Student: Which surface does this nanobody cover on its target, a putative bacterial pterin-4-alpha-carbinolamine dehydratase?

Target sequence: MHTPPSHPTPLLQQRCSHQTGPALDDSQAASLLTQLTAWDIQRAAQGDSAAVVLTRTFTFSDFHRTMAFVNAVAWIVHEQDHHPDLTVGYSRCTVNWSTHSVGGLSVNDFICAARIDALVA

Starting nanobody: QLQLVESGGGLVQPGGSLRLSCEASGFTISLGTIYWYRQAPGKQRELVAFILSVGNPFYADSVKGRFTISRDNAKNTVYLQMNSLRPEDTAIYYCAKYNFLTPDAADYWGKGTPVTVSS

A model of the two together, with the target as the first chain:
């Protein structure tokens, strides 16, 4: 197998794997964010380390569509073995990604977010 | 006006194979994510597999390794290859497309194609 140098592999072609290295730095995360649609990186105020999350809120016309989205997300995250925090309402779902093993964001968060973007496209 | 039409169902013995097709017609935009559901008599409709527009497939645990979902975007068609069929796979199979981000658009469902697995 031969991987061409320095070309960015699209997130949709990547798969989640166990992450043991340091969390992505701001430059790495910003670069990956350019491959996503309408996701945001939220950080806590300076001081105690607060969770850094990759987040997007989806809105729907009714609860049926909200739950259809939630169910499809569940299949994606089960297949990738990497899970978000979800907040589900009647017509909204907020998806928050982080990677506990690195204390921040990893490529897994972006891999899964890209799959959710493709799901709703 | 978009329509989804399933085909390829039928009667098959256990261990046999069938290939279902979901063809979109009247379609002027990208097909996007397509779902296969099934509903056995007396049971709730359950999700079997879905495939993203770029080809990433996802499967129920009960069909992994036996079913393969694929797509031919040039033909606006999604396929479900069903191998090693079992009696519990007996159901009406539906393809569907949700319009998650378009509140006024209806979701699309085919009329279904029956699959019977019995000796």

Tutor: A mostly helical, largely nonpolar face. The binder's CDR2 and nearby framework lie over target Leu12, Trp75, Ile76, Ala118 and Leu119, while CDR3 covers target Phe60, Arg65, Ala68, Phe69 and Val120. Numbering is sequential along each chain, and mutations are always in the binder. All structures here are models, so every effect on binding is a prediction too.

Student: What does p.Phe58Tyr do?

Tutor: Predicted binding is greatly improved, and this variant becomes the current lead. Either ring at this CDR2 position rests against target Trp75, Ile76 and Glu79, and binder Phe50 now reaches target Leu119. The hydroxyl may suit the polar edge of this patch.

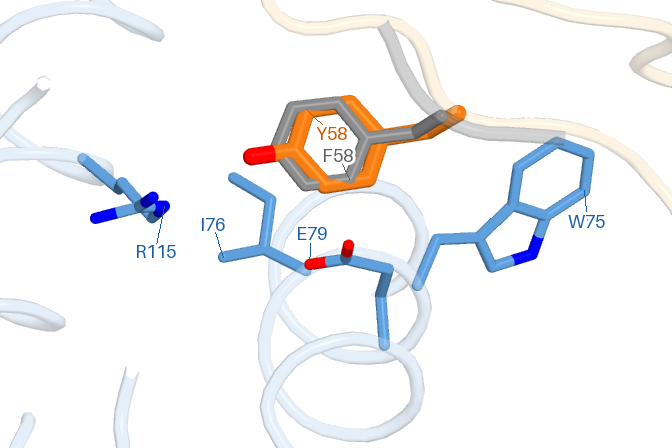
Mutation p.Phe58Tyr, old side chain gray and new orange, with target Trp75, Ile76, Glu79 and Arg115 in blue. These views use one predicted model apiece and draw its polar contacts as dashes; the text goes by what most predictions agree on, which may be fewer bonds.

Student: And p.Tyr58Trp?

Tutor: That variant is expected to be a much weaker binder. It has no reliable modeled placement, so I can only infer that the indole is too bulky for tyrosine's spot against target Trp75, Ile76 and Glu79.

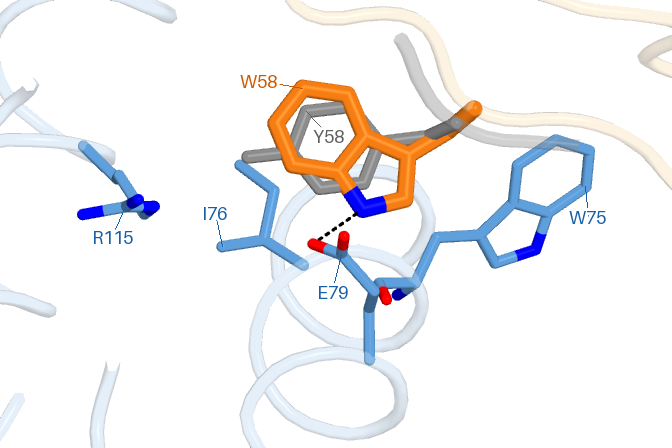
Mutation p.Tyr58Trp beside target Trp75, Ile76, Glu79 and Arg115.

Student: How about p.Phe50Tyr/p.Asp107Phe?

Tutor: The pair is predicted to destabilize the complex severely, leaving its geometry uncertain. In the lead, binder Phe50 sits against target Ala72, Trp75, Ile76 and Leu119, and CDR3's Asp107 forms a salt bridge with target Arg65. Burying a hydroxyl, losing the charge or both could be responsible.

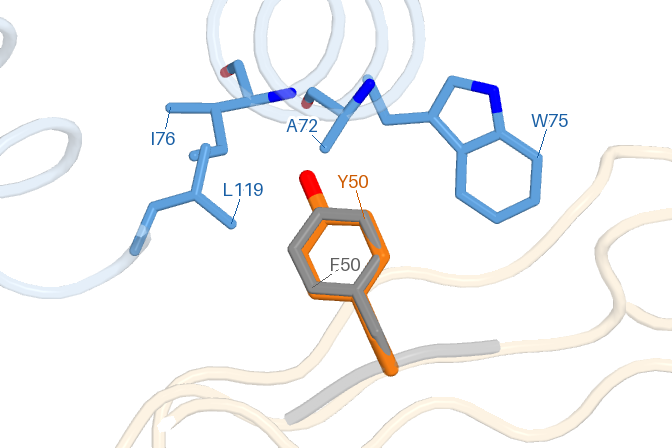
Mutation p.Phe50Tyr, overlaid on the earlier pose, with target Ala72, Trp75, Ile76 and Leu119.

Student: What happens with p.Leu52Tyr/p.Tyr59Phe?

Tutor: Predicted binding is sharply reduced, with no dependable arrangement of the chains. In the lead's CDR2, Leu52 nestles against target Ala118 and Leu119, while Tyr59 only grazes target Trp75. Crowding at position 52 is plausible, but the two effects cannot be separated.

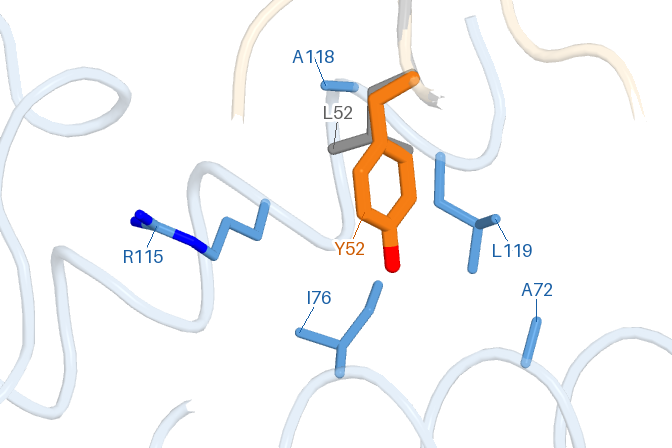
Mutation p.Leu52Tyr, overlaid on the earlier pose, near target Arg115, Ala118 and Leu119.

Student: And p.Leu52Glu alone?

Tutor: A far weaker binder is expected, and its new contacts are uncertain. A carboxylate probably pays heavily for shedding water where leucine meets the target's nonpolar Ala118 and Leu119.

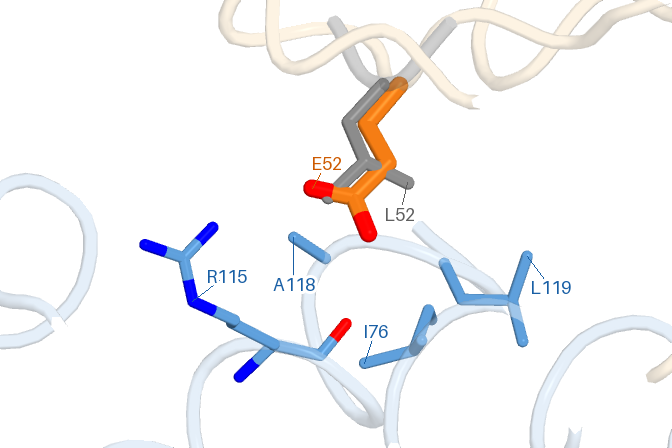
Mutation p.Leu52Glu with target Ile76, Arg115, Ala118 and Leu119.

Student: What about p.Tyr98Phe, in CDR3?

Tutor: Predicted binding is reduced. Tyrosine leans on target Ala68, whereas phenylalanine keeps no consistent contact, and binder Asp107 stops packing against target Arg65. The hydroxyl may help position the loop.

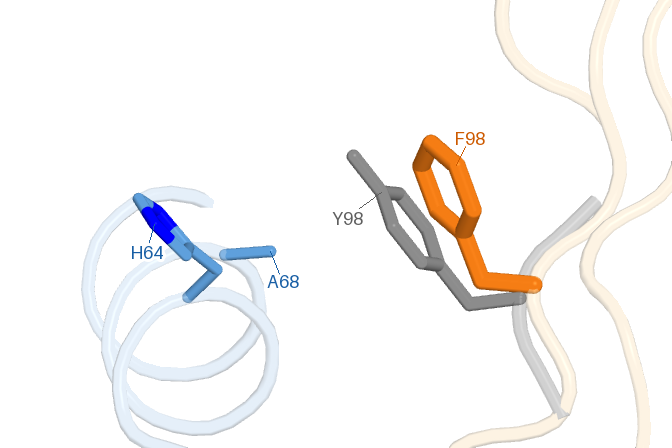
Mutation p.Tyr98Phe near target His64 and Ala68.

Student: And the combination p.Tyr98Phe/p.Ala105Asp?

Tutor: It too is expected to be a weaker binder than the current lead. In CDR3, Asp105 keeps alanine's backbone hydrogen bond to target Arg65, packs against that residue and adds a hydrogen bond to target Ser61. However, binder Phe98 leaves target Ala68 and merely brushes Arg65, while binder Thr33 and Asp107 lose packing against target Leu119 and Arg65, respectively. The gains apparently fail to cover the losses.

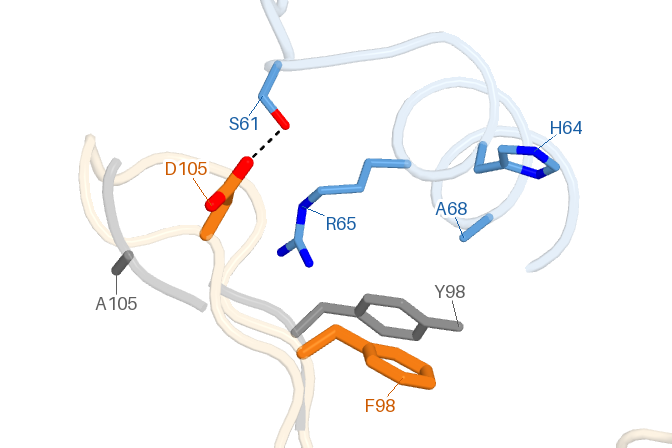
Mutations p.Tyr98Phe/p.Ala105Asp with target Ser61, His64, Arg65 and Ala68.

Student: How does p.Phe100Glu fare?

Tutor: It is predicted to destabilize the complex greatly, and no trustworthy placement emerges. This CDR3 ring lies among target Phe60, Ala68, Phe69 and Val120, a hydrophobic cluster likely to accommodate a charge poorly.

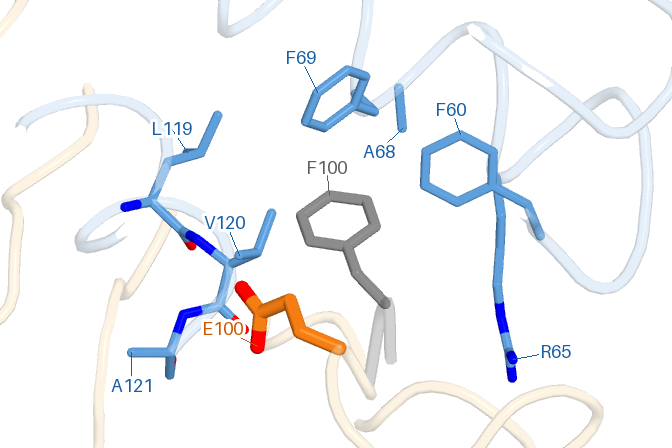
Mutation p.Phe100Glu, overlaid on the earlier pose, among target Phe60, Ala68, Phe69 and Val120.

Student: What does p.Asp107Ser do?

Tutor: Predicted binding is greatly reduced, with the binder's position unresolved. Aspartate both packs against and pairs with target Arg65. Neutral serine cannot form that salt bridge, which probably explains the loss.

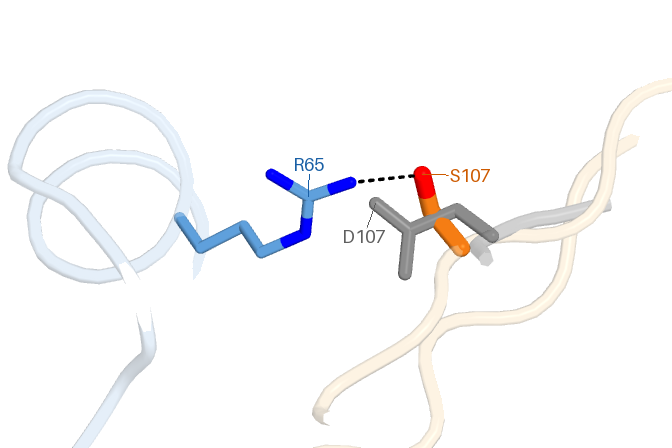
Mutation p.Asp107Ser beside target Arg65.

Student: And p.Thr102Asp?

Tutor: This variant is expected to be a stronger binder and becomes the current lead, keeping Tyr58. The CDR3 threonine hardly reaches target Arg65, whereas aspartate makes a backbone hydrogen bond to it. Binder Phe100 also gains packing there, though binder Thr33 loses packing against target Leu119. Extra negative charge near the arginine may help.

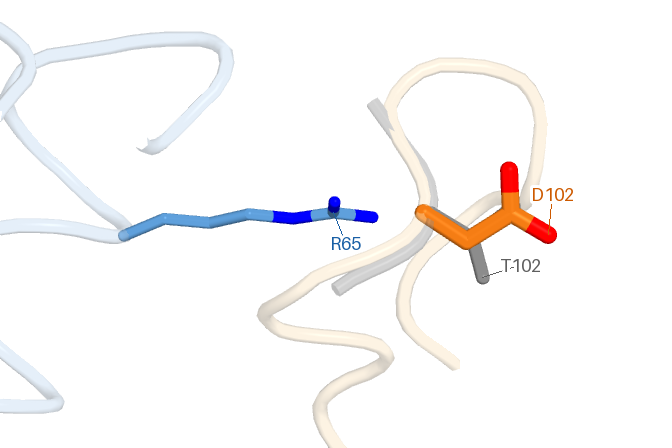
Mutation p.Thr102Asp beside target Arg65.

Student: What about p.Asn99Asp, in the same loop?

Tutor: Predicted binding is reduced. Asparagine makes a backbone hydrogen bond to target Arg65, but aspartate holds no lasting contact, and binder Phe100 slips off that arginine. An acid's value here seems to depend on its exact placement.

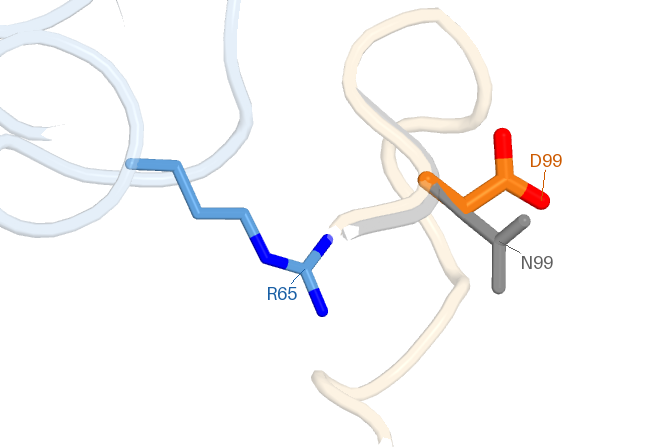
Mutation p.Asn99Asp near target Arg65.

Student: How does p.Thr33Met/p.Phe100Tyr compare?

Tutor: It is expected to be a much weaker binder, with no credible docked arrangement. In the lead, CDR1's Thr33 hydrogen-bonds to the target backbone at Ala118 and Leu119, which methionine's side chain cannot replicate. Tyrosine would also bring a hydroxyl into the cluster around target Phe69. Either could be costly.

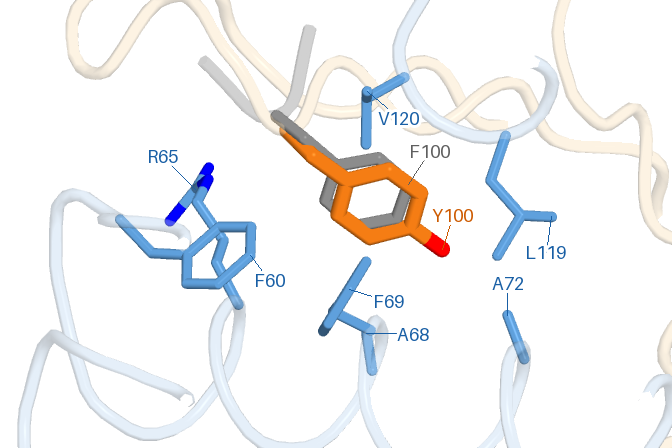
Mutation p.Phe100Tyr among target Phe60, Arg65, Ala68, Phe69 and Val120.

Student: What does p.Tyr98Phe do now that the binder carries Asp102?

Tutor: Here predicted binding is greatly reduced. Contact with target Ala68 disappears again, and binder Phe100 no longer rests on target Arg65. The contacts do not clearly explain why the penalty is larger this time.

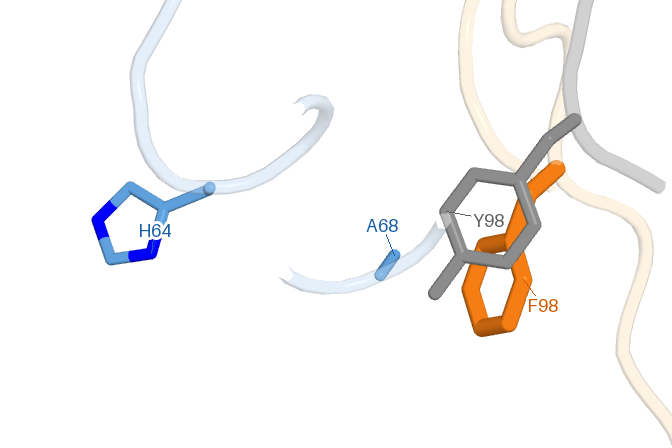
Mutation p.Tyr98Phe with target His64 and Ala68.

Student: And p.Ser53Gly/p.Asn56Ile, in CDR2?

Tutor: The pair is predicted to stabilize the complex, and both mutations join the current lead. Asparagine only skims target Leu12 and Arg115, while isoleucine settles against Leu12. Glycine gives up serine's marginal contact with target Ala118. The new hydrophobic contact is a plausible cause, but so is added backbone freedom, and neither mutation is assessed alone.

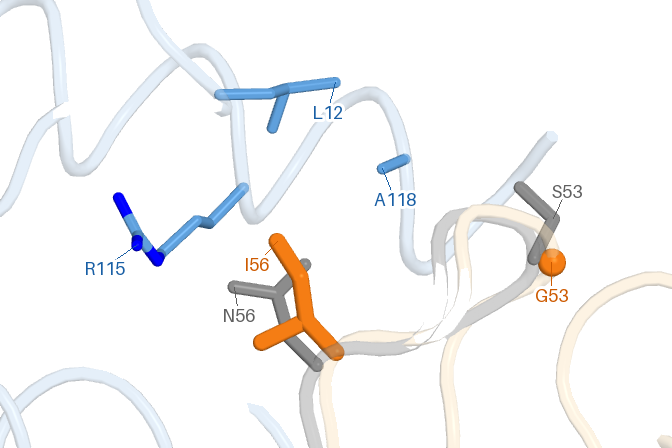
Mutations p.Ser53Gly/p.Asn56Ile with target Leu12, Arg115 and Ala118.

Student: What happens with p.Phe100Arg?

Tutor: Predicted binding is sharply reduced. Arginine leaves phenylalanine's hydrophobic site and hydrogen-bonds to the target backbone at Leu36 and Trp39. Binder Thr33 and Asn99 lose hydrogen bonds to target Leu119 and Arg65, and binder Leu101 parts from target Val120. This suggests a displaced binder, with the original site again disfavoring a charge.

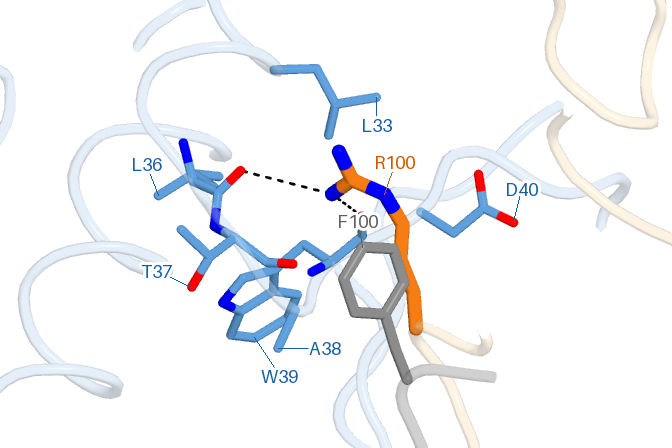
Mutation p.Phe100Arg, with the old binder overlaid on the new pose, near target Leu36 and Trp39.

Student: How about p.Val54Phe/p.Tyr98Leu?

Tutor: Together they are predicted to destabilize the complex strongly. Phenylalanine in CDR2 contacts target Leu12 as valine does, but leucine loses tyrosine's hold on target Ala68. Binder Tyr35 gains contact with target Leu119, yet target Arg65 loses packing from binder Phe100 and backbone hydrogen bonds from Asp102 and Ala105. A disturbed CDR3 would fit the other position 98 variants, though Phe54 may contribute.

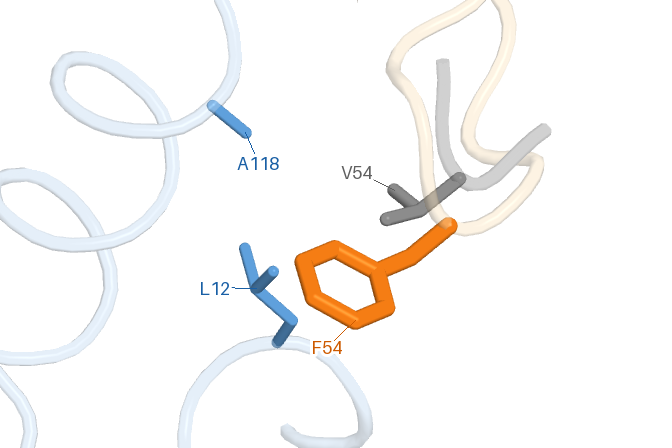
Mutation p.Val54Phe near target Leu12 and Ala118.

Student: And p.Ala105Leu?

Tutor: Predicted binding is essentially unchanged, so the current lead keeps alanine. The backbone hydrogen bond to target Arg65 persists, although binder Phe100 loses its packing there. That bond survives with alanine, aspartate or leucine, suggesting that it asks little of the side chain.

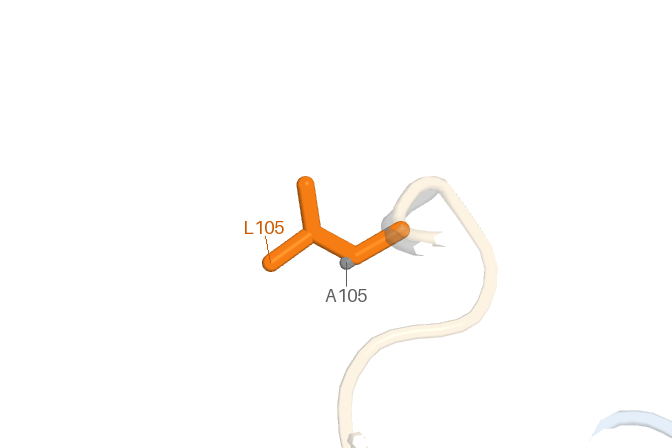
Mutation p.Ala105Leu, with no target residue close enough to draw.

Student: Which design is best overall?

Tutor: The one carrying p.Ser53Gly/p.Asn56Ile/p.Phe58Tyr/p.Thr102Asp. It is expected to be a much stronger binder than the start, and its confidently modeled interface includes a hydrogen bond from binder Tyr58 to target Arg115.

Its sequence: QLQLVESGGGLVQPGGSLRLSCEASGFTISLGTIYWYRQAPGKQRELVAFILGVGIPYYADSVKGRFTISRDNAKNTVYLQMNSLRPEDTAIYYCAKYNFLDPDAADYWGKGTPVTVSS

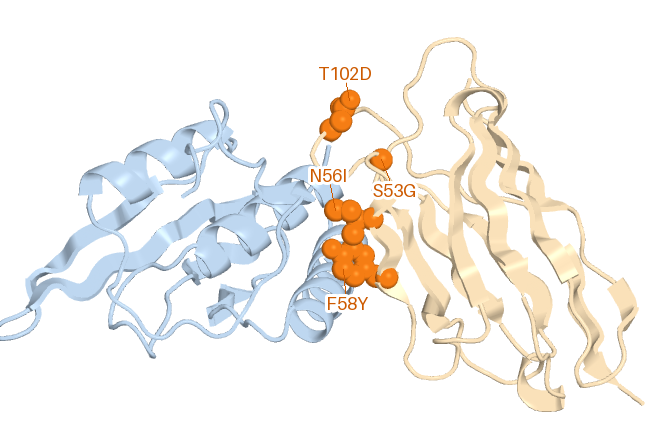
The whole final complex, target pale blue and binder pale orange, with side chains that differ from the start as orange spheres.

Student: So what does this target want from a binder?

Tutor: The predictions favor closely fitted nonpolar side chains, with polar groups in particular places. In CDR2, that means Phe50 and Tyr58 against target Trp75 and Ile76, Leu52 against target Ala118 and Leu119, and Ile56, accompanied by Gly53, against target Leu12. Binder Thr33 supplies a hydrogen bond to the target backbone.

In CDR3, they favor Phe100 in the hydrophobic cluster, Tyr98 with its hydroxyl intact, and a network around target Arg65 built from acidic Asp102 and Asp107 and neutral Asn99. Binder position 105 appears more tolerant.

On the binder, the predictions argue against either charge at 100, an acid at 52 or 99, tryptophan at 58, and giving up the tyrosine at 98 or the salt bridge at 107.